# Redesigning a Two-Helix Grip on Retinol Dehydrogenase 16

The surface covered here is mostly greasy. Leucines, isoleucines and tyrosines line one helical stretch of the target, and a second helical stretch beside it mixes leucines with arginine, glutamine and glutamate. A short polar loop lies near both. The target is retinol dehydrogenase 16 from Neobatrachia, possibly a single domain of it, and the binder is a small helical protein that lays two helices on this surface.

Target sequence: MWLHLLVLVVIIFLYRWYRYSLTLENLSDKYVLITGCDSGFGNQLAKRLDELGMRVLATCLTEQGADNLKKETSSRLQTVILDIANTSSVHSVATWVSNILGEKDLWGLVNNAGTGMPGAPNEWLSREDFAKVLNVNLLGPIDVTLKLLPLLRKSKGRIVNVSSIVGRVTFCGGGYCISKFGVEAFSDSLR

Starting binder sequence: PSPRERMRRARRAFLRFLIRMMENLIRMMKKAYKATKSKKNKAFYKMLIRIGKATLKEMKADQ

On the target, the first stretch runs from His4 to Leu22 and the second from Phe41 to Leu52, with loop residues Met1 and Leu24 to Leu27 at the edges. The binder's helix 1 reaches both stretches, while its helix 2 lies mainly along the first. Every structure and every binding outcome described below was computed by a model; none was measured in a laboratory.

In each section, a variant is compared with the template, meaning the best design so far.

## F17E and I51Y

The first variant carried two mutations. In the template, the binder's Phe17, on helix 1, packed against target Gln44 and Arg48. Ile51, on helix 2, packed against target Leu8. F17E replaced an aromatic ring with an acid, and I51Y replaced a compact aliphatic side chain with a larger aromatic one.

By the model, this variant was about as likely to bind as the template, which was kept. Glu17 had no steady contact with the target, even with Arg48 nearby in the template's pose. Tyr51 left Leu8 and packed on target Ile165. Elsewhere, binder Phe14 lost Arg48 but gained target Trp17, while Met7 and Arg11 both lost Leu52. These gains and losses may have offset one another, though the contacts cannot prove it.

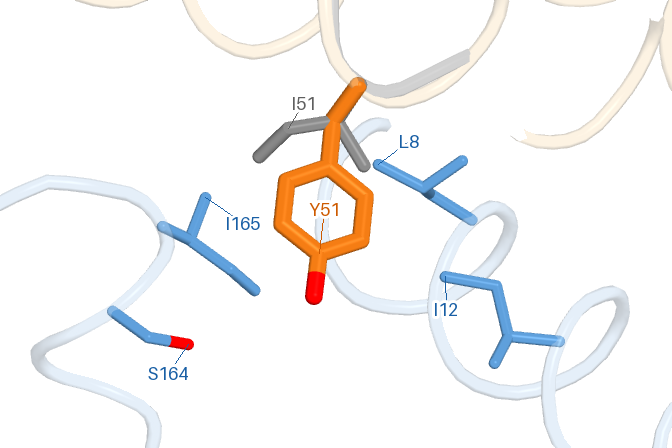
I51Y, with the old binder laid onto the new pose: the old side chain is gray, the new one orange, and the target's Leu8, Ile12, Ser164 and Ile165 are blue. Each close-up shows one of several predicted models, with close polar atoms joined by dashes; the text goes by what most predictions agree on, which may be fewer bonds.

## L15W and L18V

Two neighboring leucines on helix 1 changed next. Binder Leu15 packed against target Tyr15 and Tyr18, and binder Leu18 against target Leu14 and Tyr15. L15W added bulk, whereas L18V removed some.

The model judged this variant less likely to bind, so the template stayed in place. Neither new side chain could be placed with confidence, so no new contacts can be read. One inference is that the leucines' sizes suited this patch and that changing both disturbed it. The pair does not show which mutation mattered more.

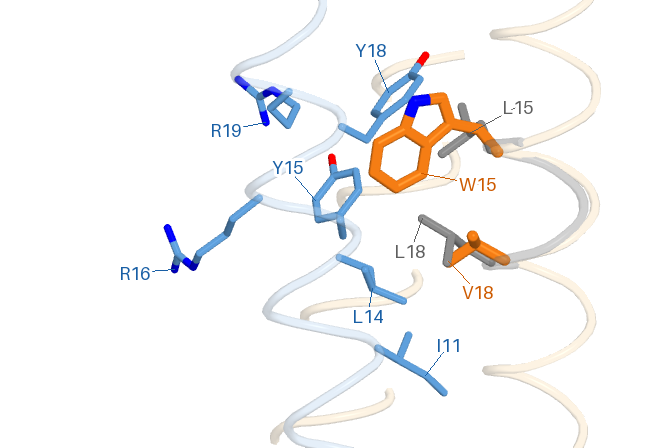
L15W and L18V, with the variant laid onto the earlier design's pose, beside the target's Ile11, Leu14, Tyr15, Arg16, Tyr18 and Arg19.

## M28I

Binder Met28 sits further along helix 1, where it packed on target His4. M28I kept the side chain hydrophobic but made it shorter and branched.

The variant was neither more nor less likely to bind, by the model, and the template was unchanged. Ile28 made only slight contact with His4. Since one hydrophobic residue replaced another at a position with a single partner, a small effect is plausible.

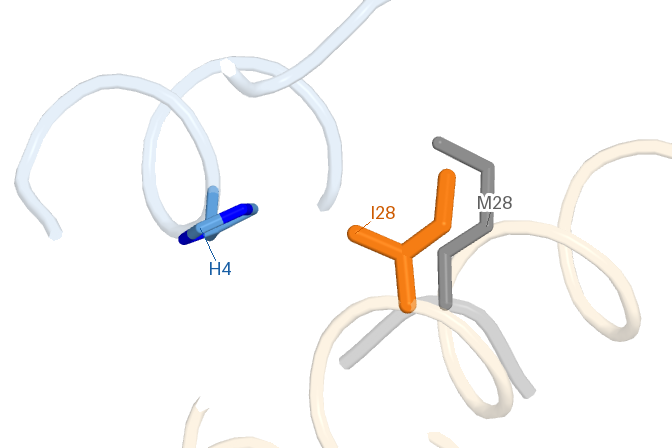
M28I beside the target's His4.

## L48P

On helix 2, binder Leu48 packed against target Leu5 and Leu8. L48P put in proline, a residue that generally fits poorly in the middle of a helix.

Even so, the model gave this variant about the same likelihood of binding, and the template was retained. The position of Pro48 was uncertain, so its contacts do not explain why the predicted outcome held steady.

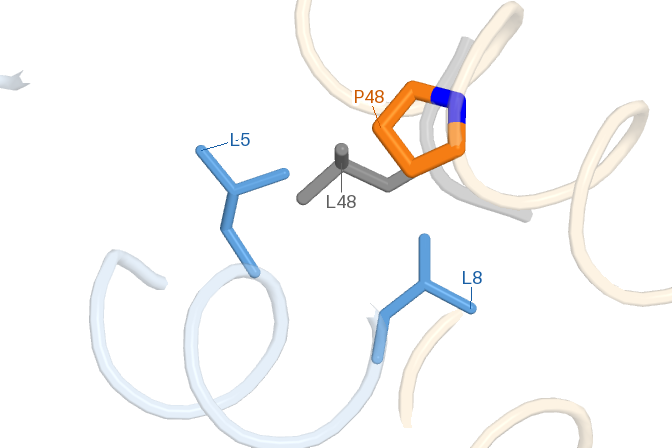
L48P beside the target's Leu5 and Leu8.

## L48F and G52S

The same leucine changed again, this time with a neighbor one turn along helix 2. Leu48 still packed on target Leu5 and Leu8, while Gly52 made only marginal contact with Leu8. L48F brought in a larger aromatic side chain, and G52S added a small polar one.

Predicted binding was again level with the template, which was not replaced. Both new side chains were poorly defined in the modelled complex. Nothing in the contacts separates their effects or accounts for the unchanged result.

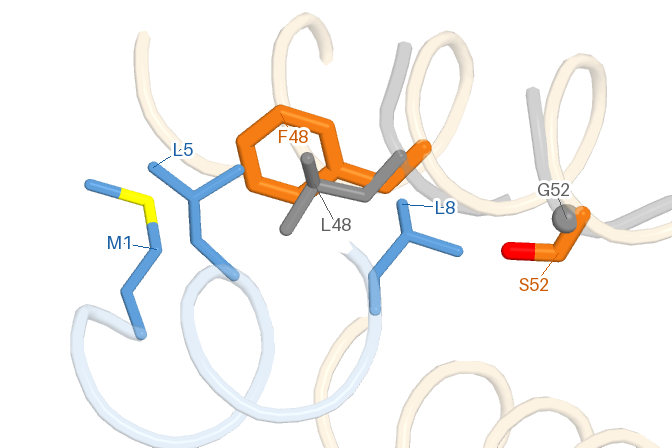
L48F and G52S beside the target's Met1, Leu5 and Leu8.

## F17W

This variant returned to position 17, where the template's Phe17 packed on target Gln44 and Arg48. F17W exchanged one aromatic side chain for a larger one that also carries a polar N–H group.

The model rated it far more likely to bind, and it became the new template. Trp17 packed on target Gln44, Leu45 and Arg48 and formed a hydrogen bond with Gln44. There were small costs: binder Arg20 came close to Arg48, which has the same charge, and Met7 lost its contact with Leu52. Trp17's larger surface and its ability to hydrogen-bond probably suited this mixed patch, where Glu17 had found no steady partner.

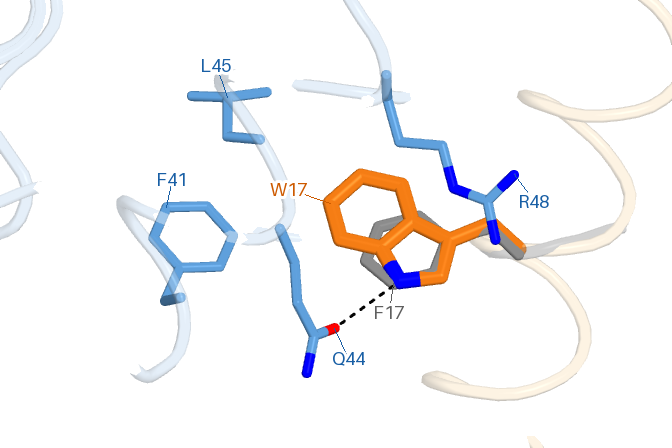
F17W beside the target's Phe41, Gln44, Leu45 and Arg48.

## M7F and T55I

With Trp17 in place, one residue changed on each helix. Binder Met7, near the start of helix 1, packed on target Leu27. Thr55, on helix 2, only grazed target Ile12 and Tyr15. M7F introduced an aromatic ring, and T55I replaced a polar side chain with a purely hydrophobic one.

This variant, too, was far more likely to bind by the model's estimate, and both mutations were carried forward. Phe7 packed on the loop residues Glu25, Asn26 and Leu27, and Ile55 packed on Ile12. Binder Arg11 lost a hydrogen bond to the backbone of target Leu24 but packed on Ser21, and Asp62 gained contact with Tyr18. The added hydrophobic contact at both sites may have contributed, but the gain belongs to the pair.

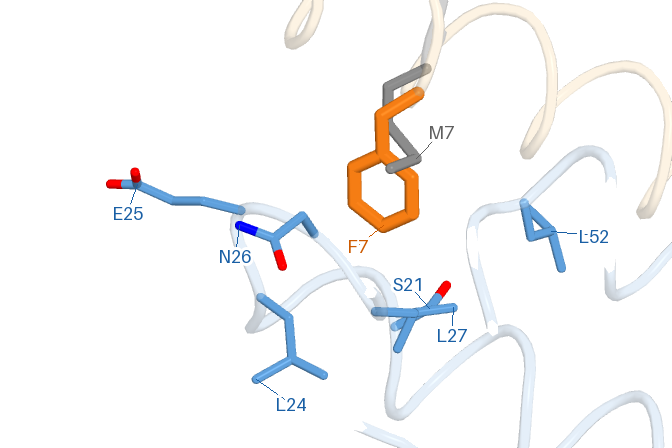
M7F beside the target's Ser21, Leu24, Glu25, Asn26, Leu27 and Leu52.

## R20F

Binder Arg20, on helix 1, had no favorable partner in the template. It sat near target Arg48, a residue of like charge. R20F removed that charge and substituted an aromatic ring.

The model made this variant far less likely to bind, so the template kept Arg20. Phe20 made no steady contact with the target. Phe7 lost Asn26 and Leu27, and Ala10 lost Leu52. New charged contacts appeared instead: binder Arg4 paired with target Asp29 but also neared Arg55, and Arg8 paired with Glu25. Relieving the like-charge approach evidently did not offset the other changes; a hydrophobic ring without a partner may have been part of the problem.

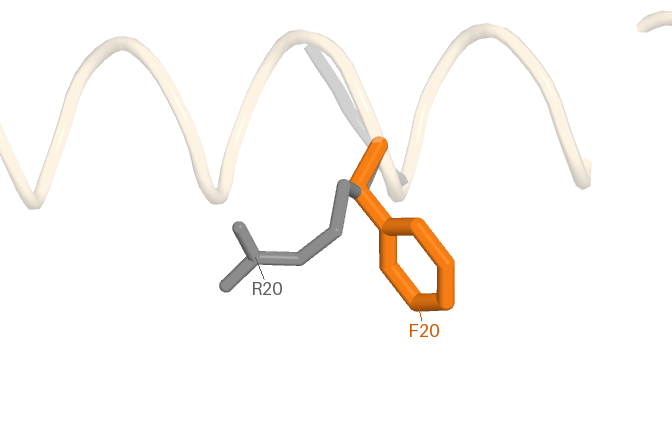
R20F, with the old binder laid onto the new pose; no target residue is close enough to be drawn.

## E58S

Near the end of helix 2, binder Glu58 packed on target Tyr15, and its backbone formed a hydrogen bond with the same residue. E58S replaced the long, charged side chain with a short, polar, uncharged one.

By the model, the variant was more likely to bind, a plain improvement, and it became the template. Ser58 kept the packing and the backbone hydrogen bond, and its side chain added another hydrogen bond to Tyr15. That extra polar contact is a reasonable explanation for the gain.

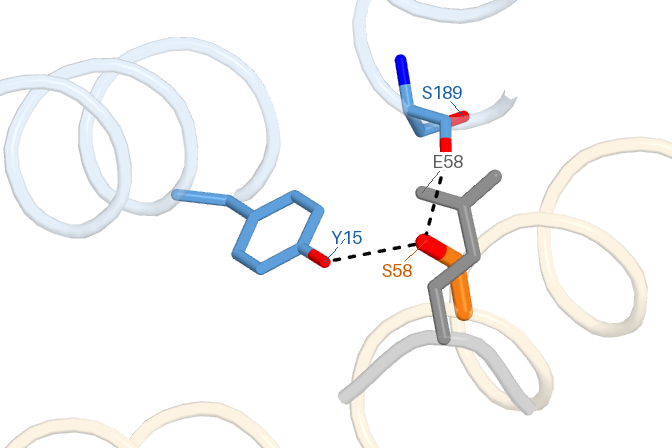
E58S beside the target's Tyr15 and Ser189.

## R11Q and M29L

Both mutations in this variant lay on helix 1. Binder Arg11 packed on target Ser21, Leu22 and Leu52, and its side chain hydrogen-bonded to the backbone of Ser21. Met29 packed on His4. R11Q removed a positive charge but kept a polar side chain; M29L traded one hydrophobic residue for another.

Predicted binding was about the same, and the template was not updated. Gln11 kept the bond to the Ser21 backbone and gained one to the Ser21 side chain, but packed only on Leu52. Leu29 stayed on His4. On helix 2, Leu48 gained contact with His4, while Tyr45 lost its hydrogen bond to the backbone of Met1. The similar chemistry of the replacements may explain the small net effect.

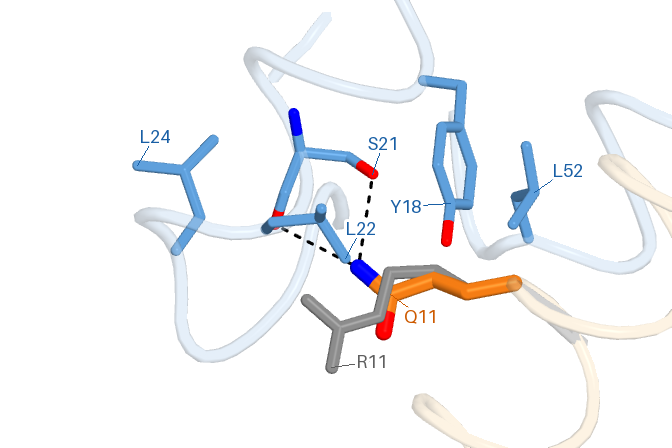
R11Q beside the target's Tyr18, Ser21, Leu22, Leu24 and Leu52.

## R20F on the Ser58 template

The same Arg20 mutation was now made in the template carrying Ser58. Here Arg20 had no steady contact with the target, not even the earlier approach to Arg48.

Once more, R20F was far less likely to bind by the model, and Arg20 remained. Phe20 was again without a steady partner, and Phe7 lost all three of its loop contacts, with Glu25, Asn26 and Leu27. Binder Arg4 paired with Asp29, Arg8 with Glu25, and Arg11 hydrogen-bonded to Ser21. The new polar contacts did not make up for the change, which fits the idea that an unpartnered aromatic ring is unfavorable here.

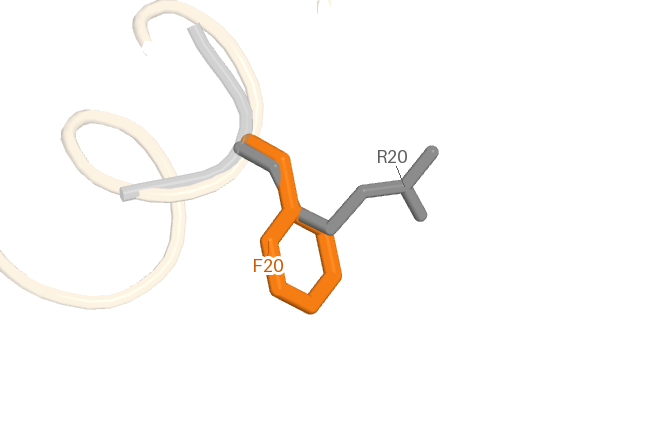
R20F in the Ser58 template, with the old binder laid onto the new pose; no target residue is close enough to be drawn.

## F14V and S58V

Binder Phe14 sat at the center of helix 1's contact with the target, packing on Tyr18, Arg48, Leu49 and Leu52. Ser58 packed on Tyr15 and bonded to it through both backbone and side chain. F14V shrank the first side chain, and S58V made the second hydrophobic.

The model's estimate fell sharply: this variant was far less likely to bind, and the template stood. Val14 had no steady contact. Val58 still packed on Tyr15 but lost both hydrogen bonds. Phe7 also lost its loop contacts, while Arg8 and Arg11 formed salt bridges with Glu25. Lost aromatic bulk and lost polar contact could both have contributed, and the pair cannot apportion the damage.

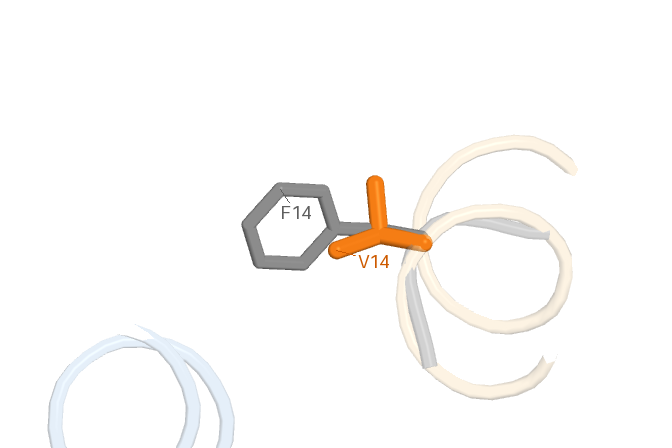
F14V, with the old binder laid onto the new pose; no target residue is close enough to be drawn.

## L15E and I55T

Binder Leu15 still packed on target Tyr15 and Tyr18, while Ile55 now made only marginal contact with Ile12 and Tyr15. L15E placed a negative charge at the first position, and I55T restored the starting threonine at the second.

This variant was far less likely to bind, by the model, and neither mutation was kept. Neither new side chain had a reliable position. A charge facing two aromatic residues is a likely problem, but the effect of Thr55 was not isolated.

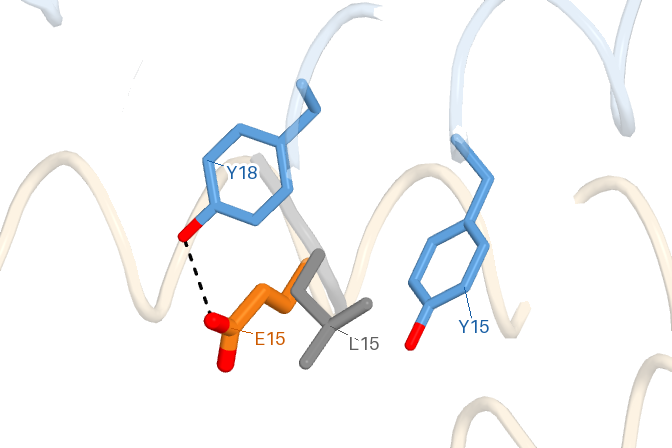
L15E beside the target's Tyr15 and Tyr18.

## F14L and S58A

The Phe14 and Ser58 positions changed together again, with the same template contacts. F14L kept a hydrophobic side chain of moderate size, and S58A removed the serine's hydroxyl group.

The model found the variant less likely to bind, and the template was retained. Leu14 packed only on Arg48, and Ala58 kept only the backbone hydrogen bond to Tyr15. Phe7 gained Leu52 and Ala10 gained Glu51. The reduced contact at both mutated sites may have outweighed those gains, though their shares remain unknown.

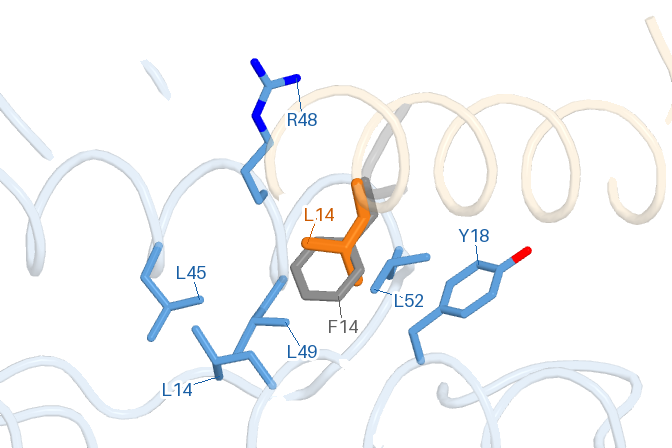
F14L beside the target's Leu14, Tyr18, Leu45, Arg48, Leu49 and Leu52.

## A13D

Binder Ala13, on helix 1, just reached target Arg48. A13D put an acidic side chain near that basic one.

By the model, binding was no more or less likely than before, and Ala13 stayed. Asp13 also made only slight contact with Arg48. The opposite charges did not produce a clear salt bridge, which may be why little changed.

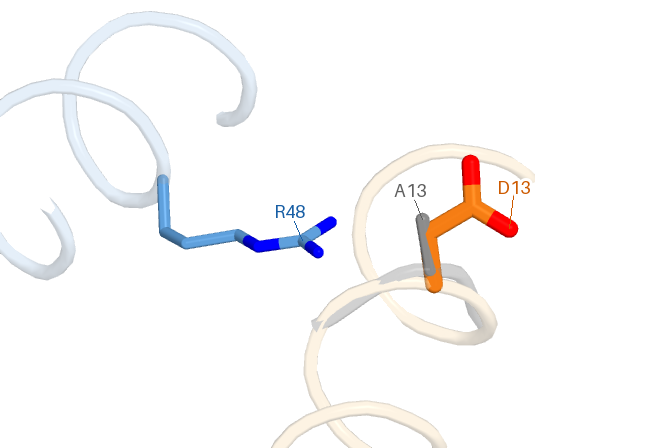
A13D beside the target's Arg48.

## The final design

The best design was the template established by E58S. It combined M7F, F17W, T55I and E58S, and the model rated it far more likely to bind than the starting binder.

Final binder sequence: PSPRERFRRARRAFLRWLIRMMENLIRMMKKAYKATKSKKNKAFYKMLIRIGKAILKSMKADQ

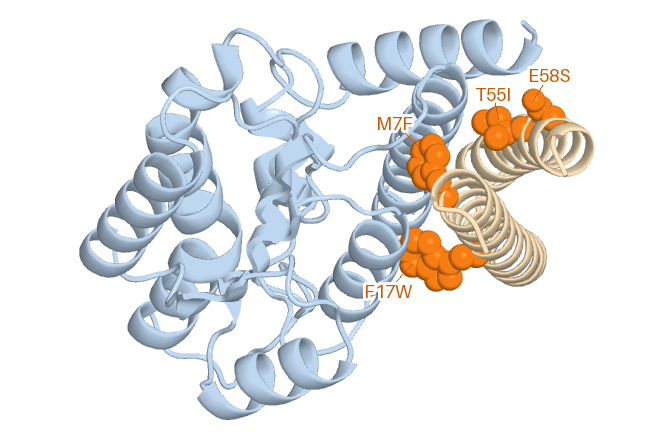
The whole final complex, with the target pale blue, the binder pale orange, and the side chains that differ from the start shown as orange spheres.

## What this target wants from a binder

The predictions favor a helix 1 with well-placed hydrophobic and aromatic side chains. Position 17 offers the clearest lesson: tryptophan suited the patch around Phe41, Gln44, Leu45 and Arg48, although its hydrogen bond to Gln44 was not among the final contacts. Phenylalanine at position 14 spans Tyr18, Arg48, Leu49 and Leu52; both smaller replacements did worse, but always alongside a change at Ser58. Leucine at position 15 faces Tyr15 and Tyr18, and the variants with tryptophan or glutamate there also fared worse, each with a second mutation. Phenylalanine at position 7 reaches the loop, with its benefit shared with Ile55.

On helix 2, a small polar residue suits position 58, where serine can bond to Tyr15. Position 48 tolerated proline, and phenylalanine alongside G52S, without a predicted change. Position 11 appears to accept a polar side chain that can reach Ser21.

The predictions advise against phenylalanine at position 20, which did badly in both templates, and caution against a charge at position 15. They also suggest that an opposite charge near Arg48 is not enough by itself: neither Glu17 nor Asp13 formed a clear salt bridge. Other contacts, such as those of Met21, Met22 and Leu25 with the first helical stretch, were never tested by mutation, so their importance remains open.